# A minibinder against the Nudix domain of human NUDT17

The target was the Nudix hydrolase domain of the human m7GpppN-mRNA hydrolase NUDT17: GVDLGVAVILQSSDKTVLLTRRARTLSVSPNLWVPPGGHVELEEELLDGGLRELWEESGLHLPQGQFSWVPLGLWESAYPPRLSWGLPKYHHIVLYLLVISQESQQQLQARIQPNPNEVSALMWLTPDVAAAVAAAEDGTETPGLLP

The starting design was an 88-residue minibinder: SGLIIRIIFNDEGKTLDEVAKEIIKKLKKKYKADKPKVETKYLKVEDQEIAVSYIDLFDKNGNLIREFINILMYDEEKKIFYQFLFEN

Folding the sequences together gives this model.
Amino acid sequence: GVDLGVAVILQSSDKTVLLTRRARTLSVSPNLWVPPGGHVELEEELLDGGLRELWEESGLHLPQGQFSWVPLGLWESAYPPRLSWGLPKYHHIVLYLLVISQESQQQLQARIQPNPNEVSALMWLTPDVAAAVAAAEDGTETPGLLP
Amino acid sequence: SGLIIRIIFNDEGKTLDEVAKEIIKKLKKKYKADKPKVETKYLKVEDQEIAVSYIDLFDKNGNLIREFINILMYDEEKKIFYQFLFEN
């Protein structure tokens, strides 16, 4: 079988990037900062899946014509992952999308409505935020940007 | 699976390719890997340069130990790289 995921790197017109922190009730990766994303439904167009996950987590609907997008790549992961372990029987495919909005961070933020069932927080990655996160990772309170 | 997200300040004026290669070198060292298998694709989107590297790391016995996709996006105005390092 095939399982399909999407990670959406949403970039504002001022080039900052939206990150989400998974809700504590989700089982896989609580308390991590990640791009919006999740499973893509069968028969769903890939961009539509990415935009749906963005909406489900952040409440953002991006107006047609006010963003551009490109797929950055597909990563196929098979199980077993190597032929030396056996023939592959299960495939996980991840699509990485870059979505660039014509709206600034401030304009996008004004329309964000976090879904508490999906995320506990949303933030915009900026140079100032990145510096604070790096300092925290050196032995302080902040959970890393890792799983 | 895992994800590391960073901003890299480009005070030294390094190219996208140079930074991409430095990241691969750091991953090899961090995971004590032997010769990595790497494929990097370059693209430019709305004047932003992007590198996408597919990285397989192997141990000394030839076993695959880590798989990464590393995405670097350069913001020329701010002189920073956004890095998204995905581990499968």

The binder's strands lay against a largely hydrophobic target sheet containing Val70, Leu72, Trp75, Tyr96, Leu98 and Ile100. The site also took in the target's polar Gln11, Asp14 and Lys15, and a helix bearing Pro127. All structures and binding effects here were computed, not measured.

Each mutant of the binder was compared with the parent sequence, the best design up to that point.

## The target's sheet and its margins

The first mutant combined Ile4→Met, at a position without steady target contact, and Ile80→Val, which lay against target Pro127. Predicted binding was essentially unaffected, and the parent sequence stayed. The pose shifted and Met4 only grazed the target, but Val80 still reached Pro127, suggesting that a smaller side chain sufficed.

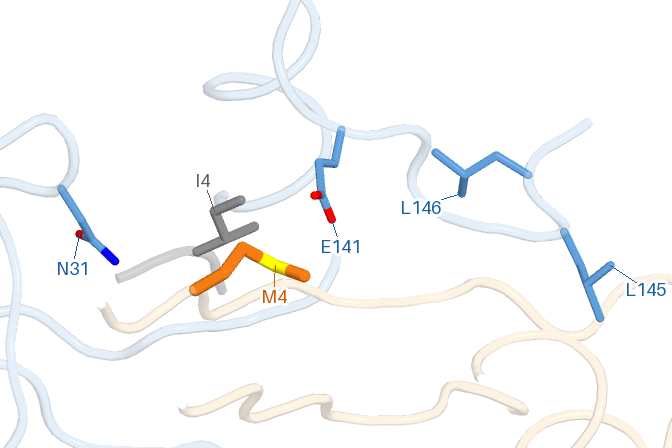
Ile4→Met near target Asn31 and Glu141, with the old side chain gray, the new one orange and target residues blue. Only one of the repeated predictions is pictured each time, with dashes for its possible hydrogen bonds; the text goes by what most predictions agree on, which may be fewer bonds.

Met73→Leu changed a residue resting on target Ile9 and Leu98. It was predicted to strengthen binding slightly and was carried forward. Leu73 kept only the Leu98 contact; its less flexible side chain may have been cheaper to immobilize.

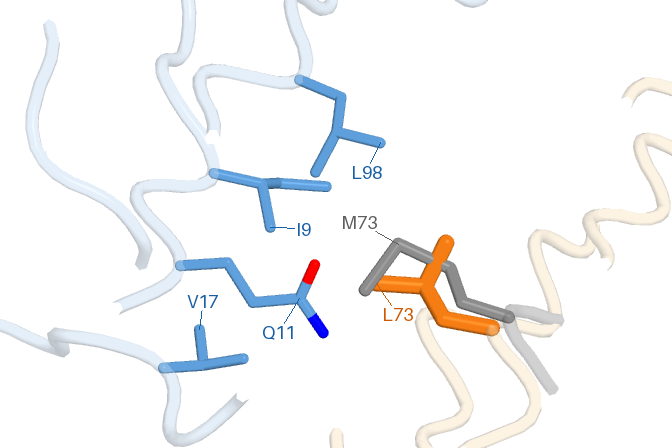
Met73→Leu among target Ile9, Gln11, Val17 and Leu98.

Arg6→Lys and Arg66→Gly came together. Arg6 had leaned on target Leu146, while Arg66 had no lasting partner. The outcome was a predicted gain in binding, and both entered the parent sequence. Lys6 merely brushed target Leu125 and Gly66 made no steady contact, so the contacts did not explain the gain.

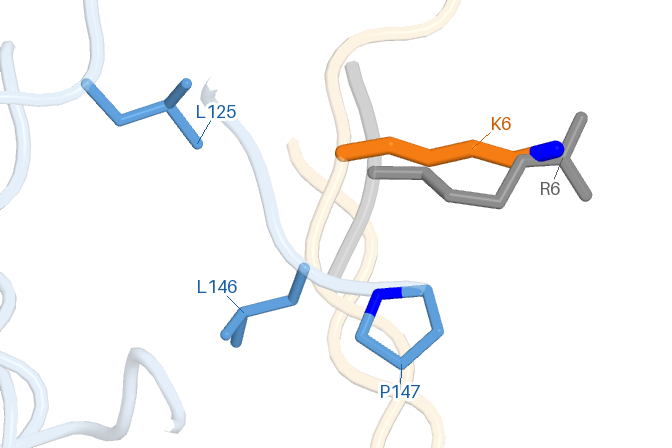
Arg6→Lys near target Leu125, Leu146 and Pro147.

Next were Tyr54→Ile and Leu73→Tyr. Tyr54 had hydrogen-bonded to the backbone of target Leu74, and Leu73 had touched target Leu98. In two words, the prediction was far worse, and neither was kept. The binder could no longer be placed reliably. A lost hydrogen bond or crowding at position 73 could have been responsible.

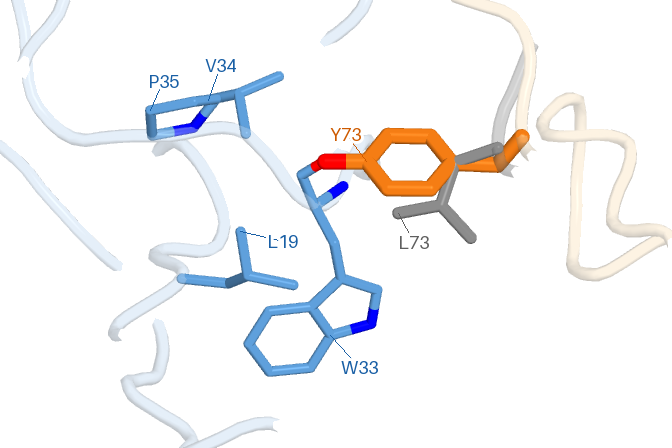
Leu73→Tyr, with the old binder overlaid on the new pose, near target Leu19, Trp33, Val34 and Pro35.

Val52→Tyr enlarged a residue seated on target Leu72. Predicted affinity fell sharply, and valine stayed. Tyr52 reached target Gly73 and Tyr96 as well as Leu72, but contacts elsewhere rearranged. The ring was probably too bulky for the space between the sheets.

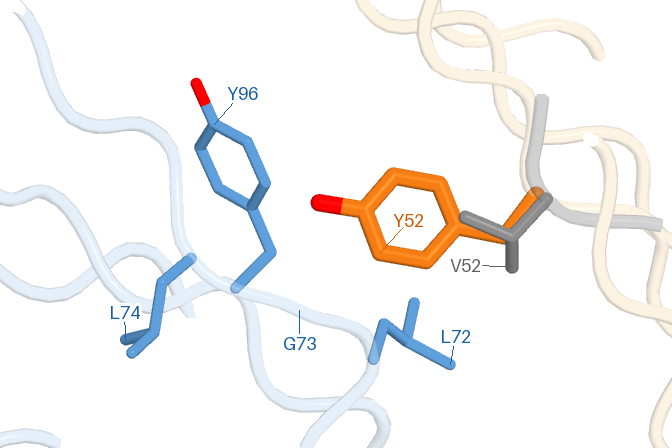
Val52→Tyr beside target Leu72, Gly73, Leu74 and Tyr96.

Lys6→Arg, Val45→Leu and Ile69→Met formed the next mutant. On the target, Lys6 had skimmed Leu125, Val45 had touched Val70 and Ile100, and Ile69 had met Trp75 and Tyr96. Modelled binding was enhanced, and all three were carried forward.

Leu45 added target Ser68, Trp69 and Leu98 to its contacts, Met69 lay along target Gly73, Leu74 and Trp75, and Arg6 just reached target Leu146. The longer hydrophobic side chains plausibly covered the sheet better, though this mutant alone could not apportion the credit.

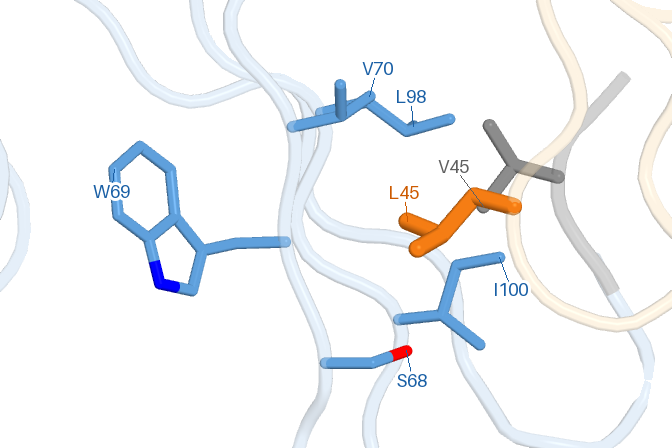
Val45→Leu with target Ser68, Trp69, Val70, Leu98 and Ile100.

## Along the strand from target Ser68 to Trp75

Glu46→Gly removed a loop side chain that hydrogen-bonded to target Ser68 and touched target Ile100. It was predicted to leave binding about unchanged and was not adopted. Gly46 had no steady contact, so the hydrogen bond was probably worth little, as is common where water competes.

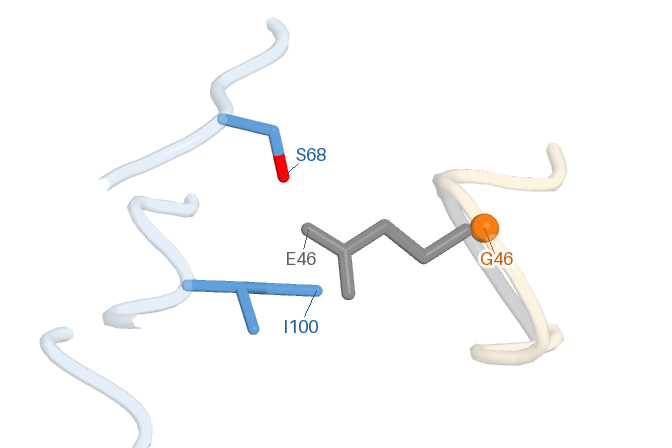
Glu46→Gly beside target Ser68 and Ile100.

Met69→Ile restored the starting residue where methionine had spanned target Gly73 to Trp75. The result was a loss of predicted binding, so Met69 stayed. Ile69 touched only Trp75, and binder Lys41 and Tyr54 lost their hydrogen bonds to the target backbone. This reversal isolated position 69, where unbranched methionine apparently followed the strand better than β-branched isoleucine.

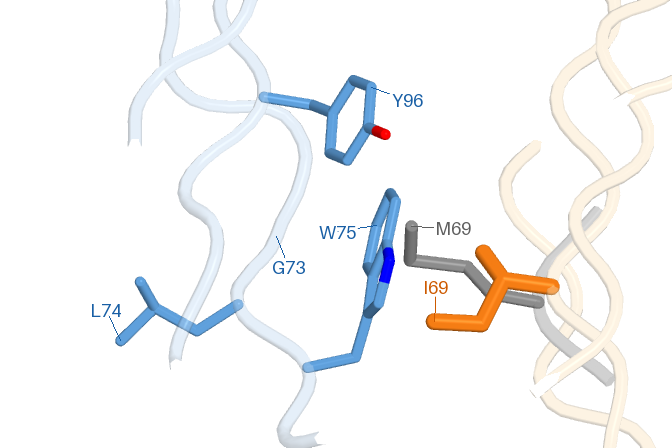
Met69→Ile with target Gly73, Leu74, Trp75 and Tyr96.

## Around target Lys15 and the Pro127 helix

Leu3→Ile was paired with Tyr82→Phe. Leu3 had grazed target Val34 and Pro35; Tyr82 had covered target Lys15, Val17 and Leu125 and hydrogen-bonded to the Lys15 backbone. In a word, the prediction was neutral, and the parent sequence stood. Ile3 made only glancing contacts. Phe82 kept the packing without the hydrogen bond, suggesting that the ring mattered more than the hydroxyl.

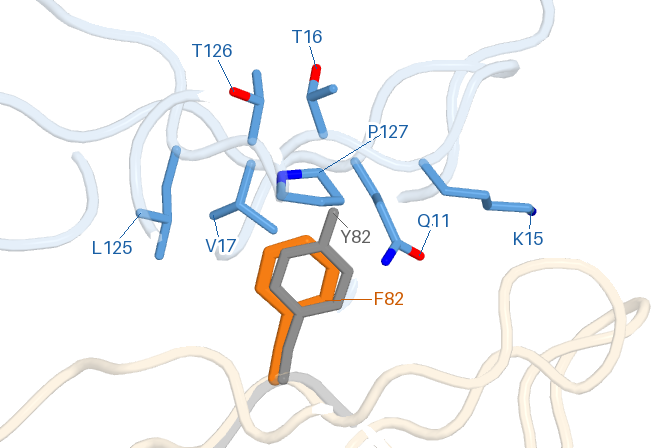
Tyr82→Phe near target Lys15, Val17 and Leu125.

Ile7→Thr put a smaller, polar residue where isoleucine had contacted target Leu125, Thr126, Pro127 and Ala130. Computed affinity stayed roughly level, and Ile7 was retained. Thr7 held only Pro127, but new backbone hydrogen bonds from binder Ile4 and Ile5 to target Glu137 and Ala134 may have compensated.

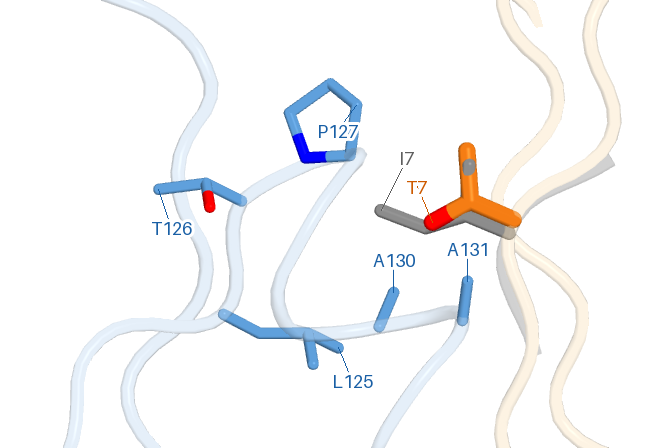
Ile7→Thr beside target Leu125, Thr126, Pro127 and Ala130.

## The aromatic patch and the polar rim

Gln48→Trp, Phe86→Tyr and Asn88→Glu were examined together. Gln48 had hydrogen-bonded to target Gln11 and touched target Lys15. Phe86 had rested on target Trp75 and Tyr96, and Asn88 had engaged Trp75 and the backbone of target Glu76. Predicted binding was diminished, and none was kept.

Trp48 preserved the Gln11 bond and reached target Ile100, while Tyr86 kept its aromatic partners. Glu88 traded the old contacts for target Ser77, and binder Met69 slipped off target Gly73 and Leu74. Poorer contact along that strand may explain the loss, but no single mutation could be blamed.

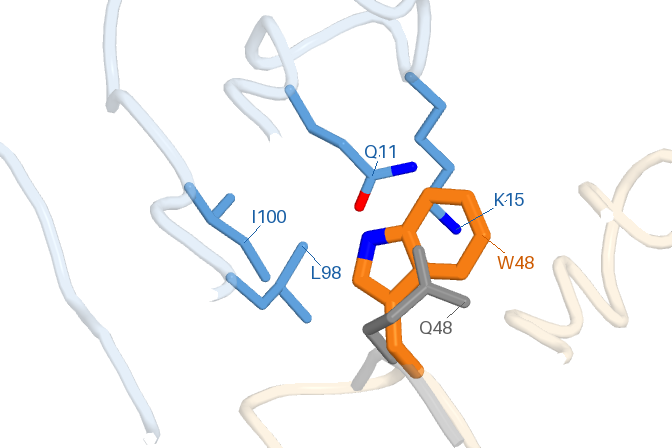
Gln48→Trp with target Gln11, Lys15, Leu98 and Ile100.

Another mutant carried Lys41→Glu, Asp75→Ile and Phe86→Leu. Lys41 had hydrogen-bonded to the backbone of target Leu72, Asp75 had touched target Lys15, and Phe86 had sat on target Trp75 and Tyr96. Binding was predicted to change little, and the parent sequence remained. Glu41 lost steady contact, whereas Ile75 and Leu86 kept their partners. Position 86 seemed not to require a ring.

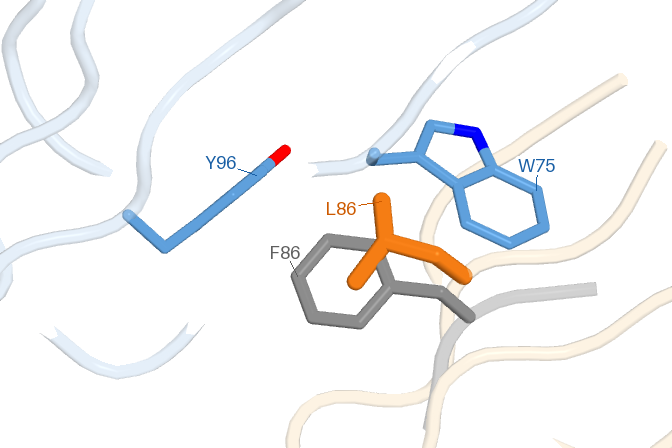
Phe86→Leu against target Trp75 and Tyr96.

Lys41→Glu and Asp75→Ile, at those same Leu72 and Lys15 contacts, recurred with Leu43→Lys, where leucine had scarcely reached target Pro71 and Leu72. The outcome was no real change in predicted binding, and none was adopted. Lys43 hydrogen-bonded to the backbones of both Pro71 and Leu72, perhaps replacing the bond lost at position 41.

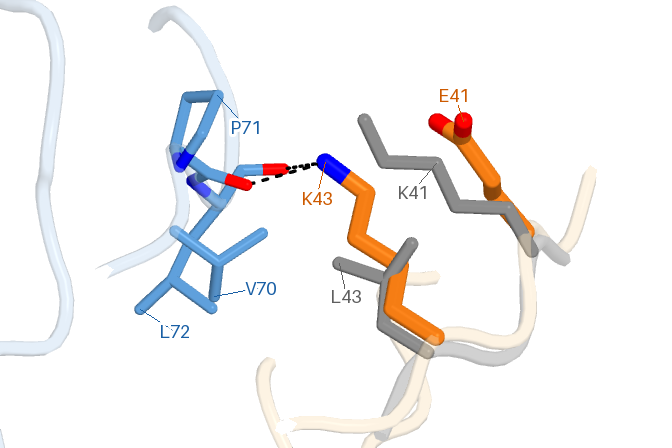
Leu43→Lys and Lys41→Glu near target Val70, Pro71 and Leu72.

Ile4→Leu and Asp75→Ile changed residues lying against target Leu146 and Lys15, respectively. I would sum up the prediction as neutral, and neither was carried forward. Leu4 brushed target Gly144 and Ile75 still touched Lys15, again suggesting that binder position 75 did not need its charge.

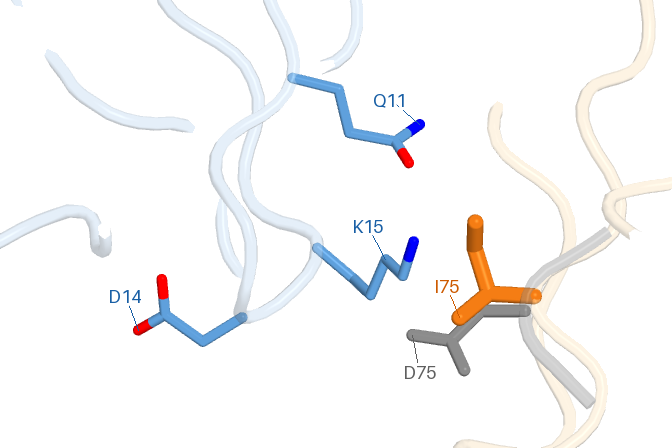
Asp75→Ile near target Gln11, Asp14 and Lys15.

## The interface as a whole

The best design came from the Lys6→Arg, Val45→Leu and Ile69→Met mutant. It differed from the start by Leu45, Gly66, Met69 and Leu73, and was predicted to bind far better, with a confidently modelled interface.

Its sequence was: SGLIIRIIFNDEGKTLDEVAKEIIKKLKKKYKADKPKVETKYLKLEDQEIAVSYIDLFDKNGNLIGEFMNILLYDEEKKIFYQFLFEN

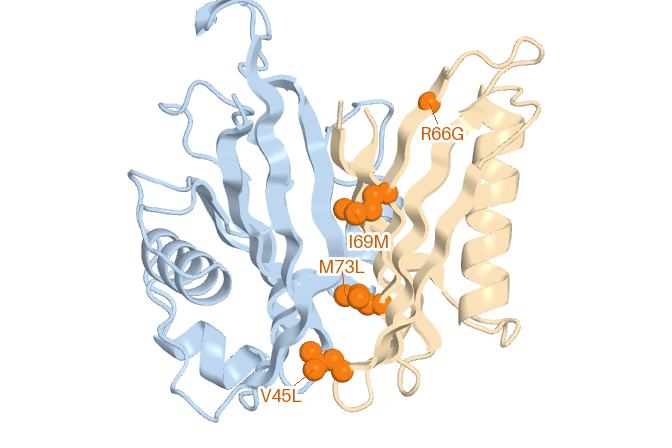
The final complex, with the target pale blue, the binder pale orange and side chains that differ from the start as orange spheres.

The predictions favored hydrophobic side chains sized to fit the target's sheet. On the binder, that meant flexible methionine at 69 along target Gly73 to Trp75, compact valine at 52 over target Leu72 and, by a slight margin, leucine at 73 against target Leu98. Leucine at 45 and glycine at 66 accompanied gains but were never tested alone. Binder Ile50, Ile71, Tyr82, Phe84 and Phe86 supplied further packing, with phenylalanine tolerated at 82 and leucine at 86.

The binder's polar contacts at 41, 46 and 75 appeared replaceable. The predictions argued against tyrosine at 52, isoleucine at 69, the pairing of Ile54 with Tyr73, and the combination of Trp48, Tyr86 and Glu88.